# Designing a nanobody against CheX

The target is the chemotaxis protein CheX from a Leptospiraceae bacterium.

Target sequence: MKAEVINPFLNATTTVFQDLLKVPLVRGRMLLRSSPLPSHEVAIYLTLKGKHTGTVVYSMNFDAALKIAHRLVPSLKKEELINEYRDIIGEVSNMITGNALQIFIKQGTDLDLSVPMVLDIRTRKPEVHEVQTVCIYFYSRFGLLETLIAMK

Starting nanobody, numbered sequentially: QVQLVESGGGLVQAGGSLRLSCAASGRGLDKYSFGWFRQAPGKEREIVGAISRDGGSTYYADSVRGRVTISRDYAQNTVYLQMNSLKPEDTAVYYCAAKRSSSVKYQSLEPFYQYWGQGTQVTVSS

Predicted complex (target, then binder):
Amino acid sequence: MKAEVINPFLNATTTVFQDLLKVPLVRGRMLLRSSPLPSHEVAIYLTLKGKHTGTVVYSMNFDAALKIAHRLVPSLKKEELINEYRDIIGEVSNMITGNALQIFIKQGTDLDLSVPMVLDIRTRKPEVHEVQTVCIYFYSRFGLLETLIAMK
Amino acid sequence: QVQLVESGGGLVQAGGSLRLSCAASGRGLDKYSFGWFRQAPGKEREIVGAISRDGGSTYYADSVRGRVTISRDYAQNTVYLQMNSLKPEDTAVYYCAAKRSSSVKYQSLEPFYQYWGQGTQVTVSS
Repeated sequence: MKAEVINPFLNATTTVFQDLLKVPLVRGRMLLRSSPLPSHEVAIYLTLKGKHTGTVVYSMNFDAALKIAHRLVPSLKKEELINEYRDIIGEVSNMITGNALQIFIKQGTDLDLSVPMVLDIRTRKPEVHEVQTVCIYFYSRFGLLETLIAMK
Repeated sequence: QVQLVESGGGLVQAGGSLRLSCAASGRGLDKYSFGWFRQAPGKEREIVGAISRDGGSTYYADSVRGRVTISRDYAQNTVYLQMNSLKPEDTAVYYCAAKRSSSVKYQSLEPFYQYWGQGTQVTVSS
């Protein structure tokens, strides 16, 4: 697996939690998987193009997604959060994407990323391919964040 | 990655018009929505308006609604803020900002804007 792709995402994710959400993000286990299939209810999908091609997937429990959304828009009531959380998580995902791209540019790596797509896995199954995938767990006061990076 | 440079600010009489420009450069500009913000002396920075990445949706703050128009030139990668019927209370530094966007929702949330210009001064005399 390519550290030049993995490390920018790890750093961007940590930076966004610290700077945008104002909470520390603790890195946990790293392991290999046979595909970038998300394990949790809320998934964020990105495609990677350029020097490398691949897929980046984040996933988290529904409760964690609501906590993150409420942190950013504390005026929303629970019923409103249920309807709005995907858009708010989408903006967090855009921040992570933008930070990772800045790191790629700084290190001279010719890579680009799609606009993130946020899905509720309970209602919409993703199509994924068997590809060697690095799985990294993160922990915060909001819960577990699963990060899946698959490259060809 | 994205750089933003504002221009077009200056001194204008009340009732007049002014057009601000935001020249954008960088990779992947089609993935960005843009906002105009302003900060008057002694006040918090506030949104003026925003335009979606495809130009299909716009937002305007109530304080300027009906007096401003945001537009985008994709060939020149420039975002414009046309301001009409200017009032002394429109005096501020005006900033262009960009965020990677899946929607125009939450356009007033400054932390989501990753790139900012240096600002251009608009002064409206009475």

Every structure and binding effect described here is computed rather than measured.

## Step 1: K99L, R100Q, S103D

Problem: Do the CDR3 swaps K99L, R100Q and S103D leave CheX bound more firmly?

Solution: No, less firmly, by prediction, and no reliable pose emerges. The binder's K99 forms a salt bridge with target E91, while R100 hydrogen-bonds to the backbone of target L113 and S114. Removing both positive charges and adding an acid near E91 may hurt, but the effects are inseparable. The starting design stays.

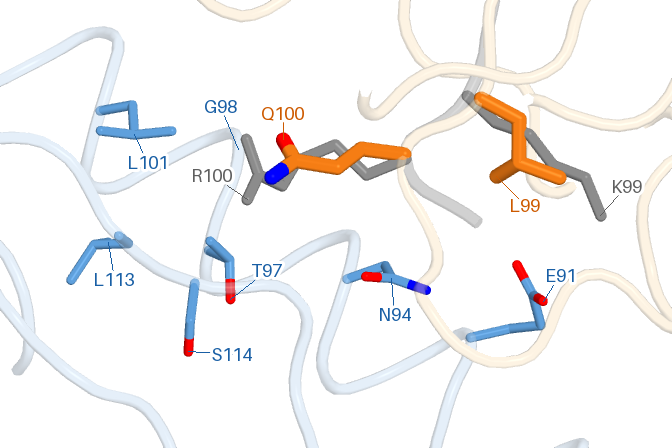
R100Q and K99L overlaid on the earlier pose near target E91 and N94, with old side chains gray, new ones orange and target residues blue. The close-ups each come from a single predicted structure, whose polar contacts are dashed; the text goes by what most predictions agree on, which may be fewer bonds.

## Step 2: S103Y

Problem: S103Y alone: good idea or bad idea for binding?

Solution: Bad idea here; predicted binding drops. The serine only grazes target E91, and the tyrosine variant cannot be placed reliably, so contacts offer no explanation. The serine stays.

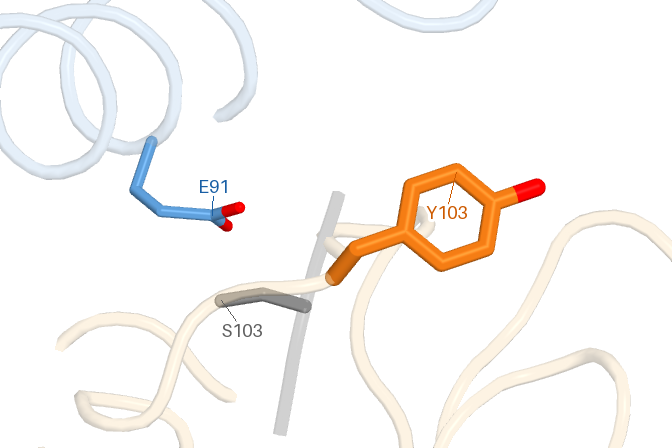
S103Y with target E91.

## Step 3: F112Y

Problem: Weaker or stronger: the binder with F112Y in CDR3?

Solution: Neither; predicted binding is about the same. Both rings rest against target L20, L72 and E91. Tyrosine also reaches target M95, but the binder's Q114 loses hold of that residue, perhaps offsetting the gain. Phenylalanine is kept.

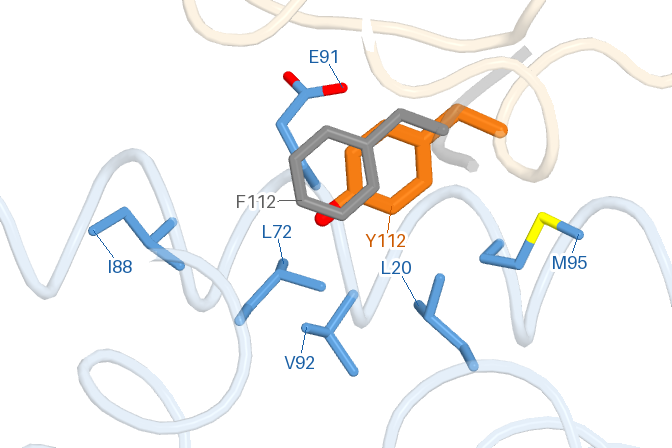
F112Y among target L20, L72, E91 and M95.

## Step 4: Q114A

Problem: Would Q114A, in CDR3, outcompete the best design so far?

Solution: No, it is predicted to lose, and its pose is uncertain. Glutamine lies against target M95 and G98 and hydrogen-bonds to the M95 backbone. Alanine is probably too short to cover this helical surface, and the swap is dropped.

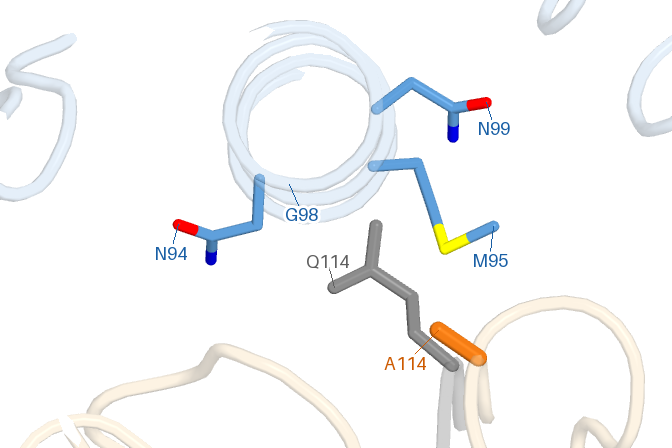
Q114A beside target M95 and G98.

## Step 5: P111K

Problem: Is the CDR3 variant P111K a stronger binder than the best design so far?

Solution: Yes, far stronger in the prediction. Proline merely brushes target L20 and M95. Lysine settles against target L20 and L72 and hydrogen-bonds to the L72 backbone, plausibly because it combines a long hydrocarbon stem with a polar tip. P111K is carried forward.

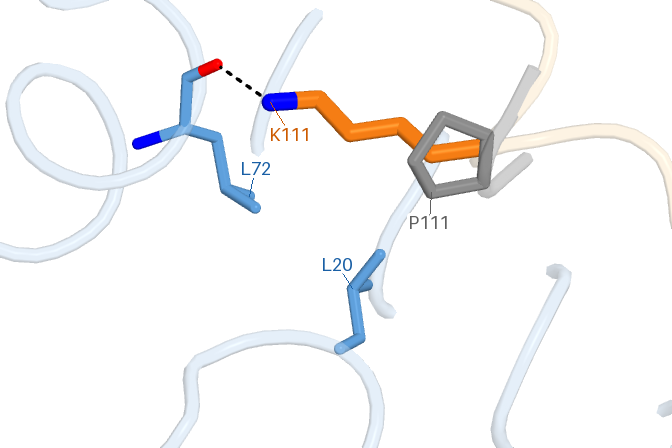
P111K with target L20 and L72.

## Step 6: K111S

Problem: Is it correct to say that K111S outperforms the best design so far?

Solution: Incorrect; it is predicted to underperform. Serine loses the hold on target L72 and, like proline, only skims L20 and M95. This suggests that lysine's reach matters, beyond simply removing proline. K111 stays.

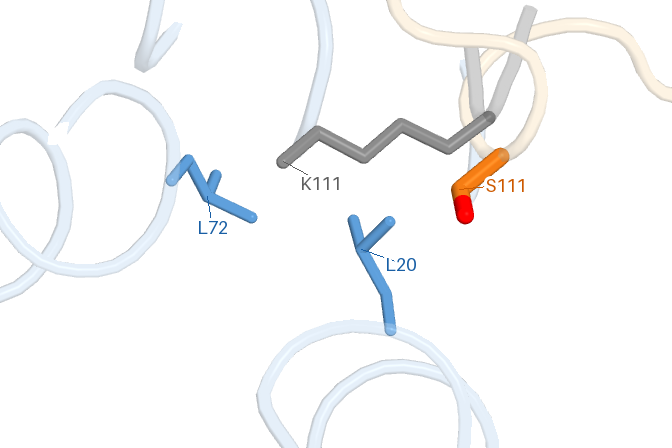
K111S with target L20 and L72.

## Step 7: Q114L

Problem: Does Q114L leave CheX bound more firmly?

Solution: Yes, more firmly, as computed. Leucine gives up glutamine's hydrogen bond to target M95 but covers both M95 and G98, suggesting that nonpolar packing counts for more here. Although the binder's K111 loses its packing against target L72, Q114L is adopted.

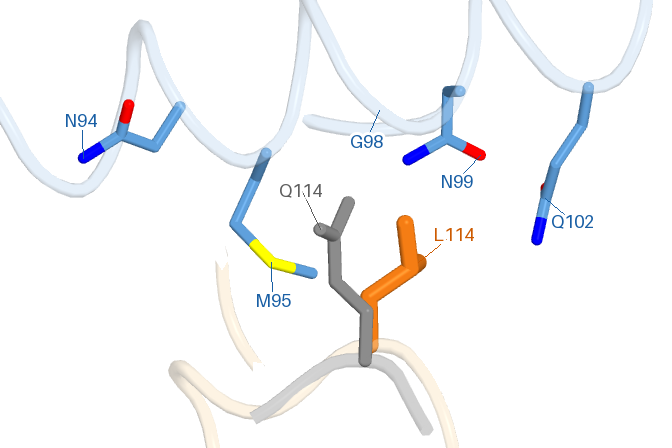
Q114L near target M95, G98 and Q102.

## Step 8: K31R, S101G, S102Y

Problem: K31R in CDR1, with S101G and S102Y in CDR3: good idea or bad?

Solution: Bad idea; predicted binding drops sharply. R31 keeps the salt bridge to target D112, both R31 and Y102 lean on target V115, and G101 remains peripheral. The binder's R100 loses contact with target L101, but that hardly explains so large a fall. None of the swaps is kept.

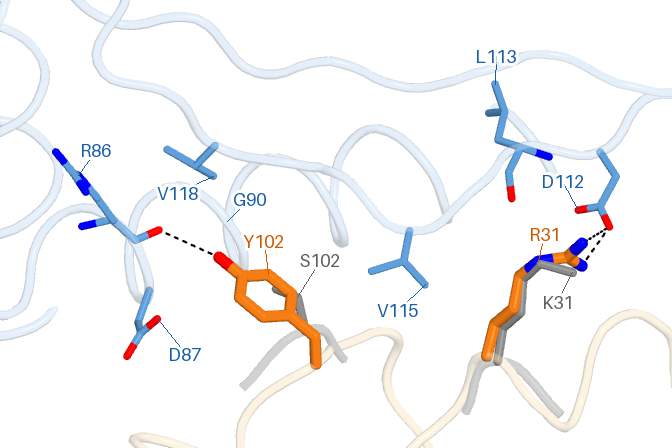
K31R and S102Y near target D112 and V115.

## Step 9: Y106I

Problem: Weaker or stronger: the binder with Y106I in CDR3?

Solution: Much weaker, by prediction. Tyrosine spans target V73, D87 and I88 and hydrogen-bonds to E84, whereas isoleucine touches only I88 and E91. This partly greasy, partly acidic patch seems to need a broad ring with a hydroxyl. Y106 stays.

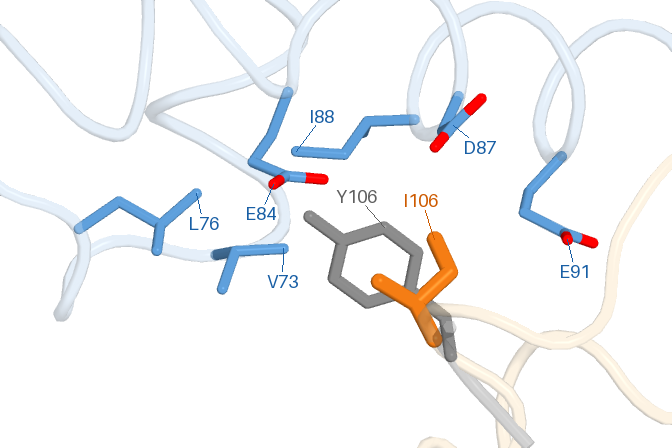
Y106I among target V73, E84, D87 and I88.

## Step 10: S102R, Y106D, Y115F

Problem: Would a variant with S102R, Y106D and Y115F, all in CDR3, outcompete the best design so far?

Solution: No, it is predicted to lose badly, with no dependable pose. Y106D removes the ring and puts an acid near target E84 and D87, making it a likely suspect. Yet the other swaps could contribute, as Y115 normally contacts target Q102. The set is discarded.

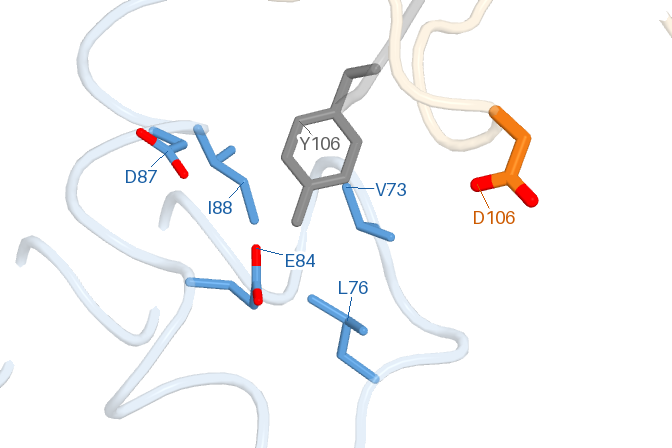
Y106D overlaid on the earlier pose near target E84, D87 and I88.

## Step 11: L114R

Problem: Is L114R a stronger binder than the best design so far?

Solution: No, far weaker in the model. Arginine hydrogen-bonds to target N99 and Q102 but abandons M95, and the binder's Y115 loses its packing against target Q102. The new polar bonds apparently cannot replace that packing. Leucine stays.

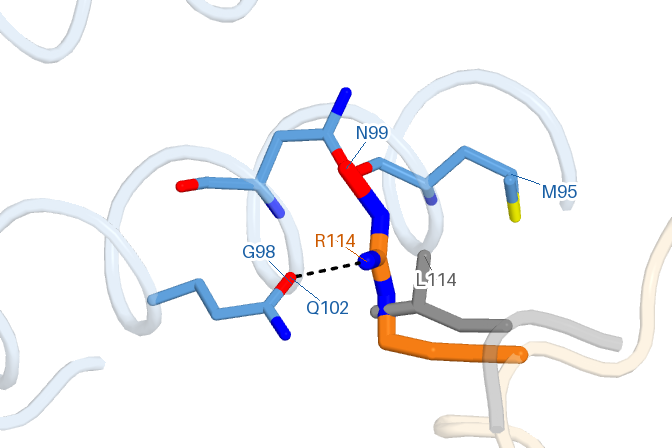
L114R with target M95, G98, N99 and Q102.

## Step 12: S102P, S103R, Y115K

Problem: Is it correct to say that S102P, S103R and Y115K together outperform the best design so far?

Solution: Incorrect; predicted performance is far worse. P102 meets target V115 and R103 forms a salt bridge with target D87, but K115 scarcely reaches target Q102, and the binder's R100 slips off target L101. Losing the tyrosine or stiffening the loop may be responsible, though neither is isolated. The set is dropped.

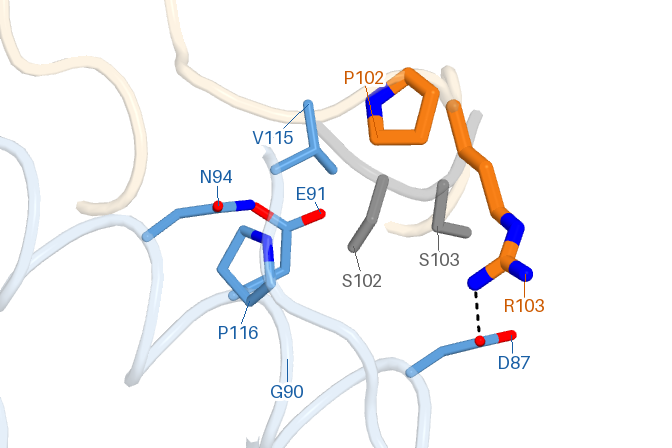
S102P and S103R near target D87 and V115.

## Step 13: S101G, S102E, V104T

Problem: Do the CDR3 swaps S101G, S102E and V104T leave CheX bound more firmly?

Solution: Yes, more firmly, by prediction. G101 and E102 touch the target as lightly as the serines did. Where valine had no lasting contact, T104 rests on target D87 and hydrogen-bonds to E91, and the binder's K111 again packs against target L72. The added hydroxyl may help, but credit belongs to the group, which is carried forward.

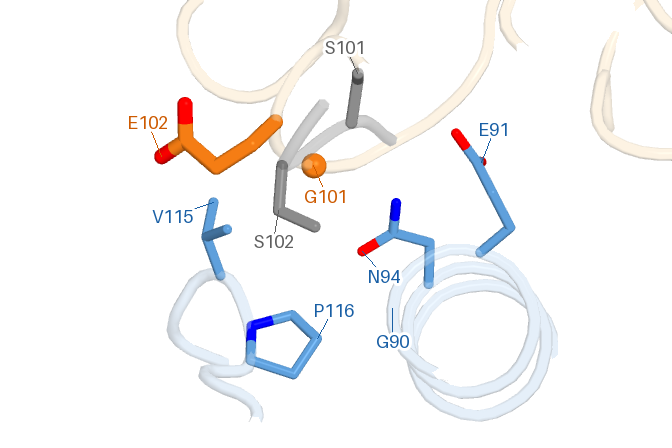
S102E and S101G near target E91, N94 and V115.

## Step 14: R100L, G101D, L109W

Problem: R100L, G101D and L109W, all in CDR3: good idea or bad?

Solution: Bad idea; computed binding falls steeply. L100 keeps a backbone hydrogen bond to target N94 but loses arginine's salt bridge to D112 and its bonds to the L113 and S114 backbone. D101 stays marginal, while W109 gains packing against target V73. The lost arginine is a plausible but unproven cause, and the set is rejected.

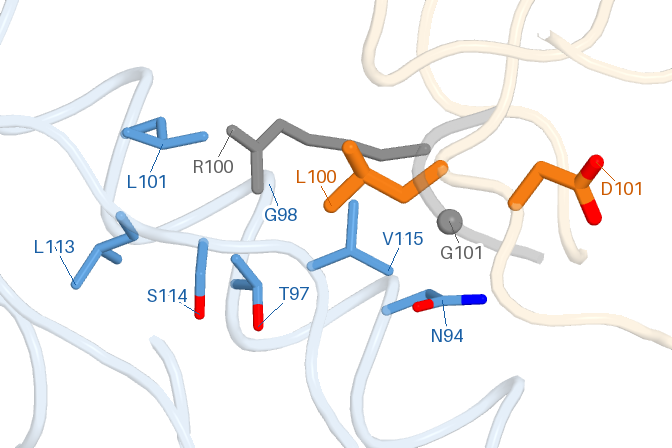
R100L and G101D near target N94, L113 and S114.

## Step 15: R53W, S103Y, Q107I

Problem: Weaker or stronger: the binder with R53W in CDR2, plus S103Y and Q107I in CDR3?

Solution: Stronger, as predicted. Where serine had no stable contact, Y103 lies against target G90, M117 and V118, bonding through its backbone to N94 and also to the V118 backbone. W53 gives up arginine's contact with target V115, and I107 just grazes target E91. The binder's K31 salt bridge and T104 contacts disappear. Since S103Y alone fared worse in step 2, its value probably depends on the surrounding swaps. All three are kept.

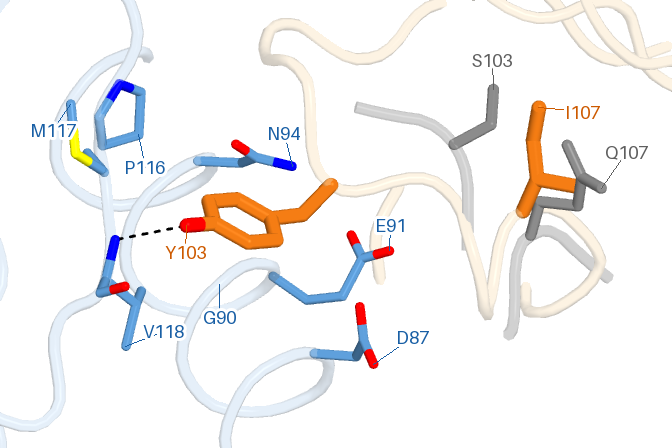
S103Y and Q107I near target G90, N94, M117 and V118, with the old binder overlaid on the new pose.

## The final design

The best design overall carries R53W, S101G, S102E, S103Y, V104T, Q107I, P111K and Q114L. It is predicted to bind far better than the start, with a confidently modelled interface.

Final sequence: QVQLVESGGGLVQAGGSLRLSCAASGRGLDKYSFGWFRQAPGKEREIVGAISWDGGSTYYADSVRGRVTISRDYAQNTVYLQMNSLKPEDTAVYYCAAKRGEYTKYISLEKFYLYWGQGTQVTVSS

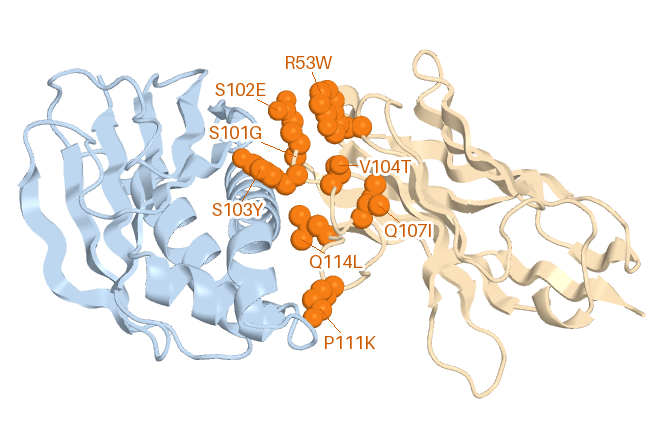
The final complex, with the target pale blue, the binder pale orange and side chains that differ from the start as orange spheres.

## What CheX wants from a binder

The predictions favor an interface carried by CDR3. Single swaps support tyrosine at binder position 106, facing target E84 and I88; a long lysine at 111, reaching target L20 and L72; and leucine at 114, covering target M95 and G98. Phenylalanine and tyrosine serve about equally at 112.

With less direct evidence, they favor keeping the binder's K99 and K105 opposite target E91 and E84, R100 beside the target L113 backbone, and Y115 against target Q102. Y103 extends the interface to target M117 and V118, but is favored only alongside other swaps.

They argue against losing the ring at binder position 106, shortening 111, or placing alanine or arginine at 114. A new salt bridge or hydrogen bond is no guarantee of better predicted binding when existing packing is lost.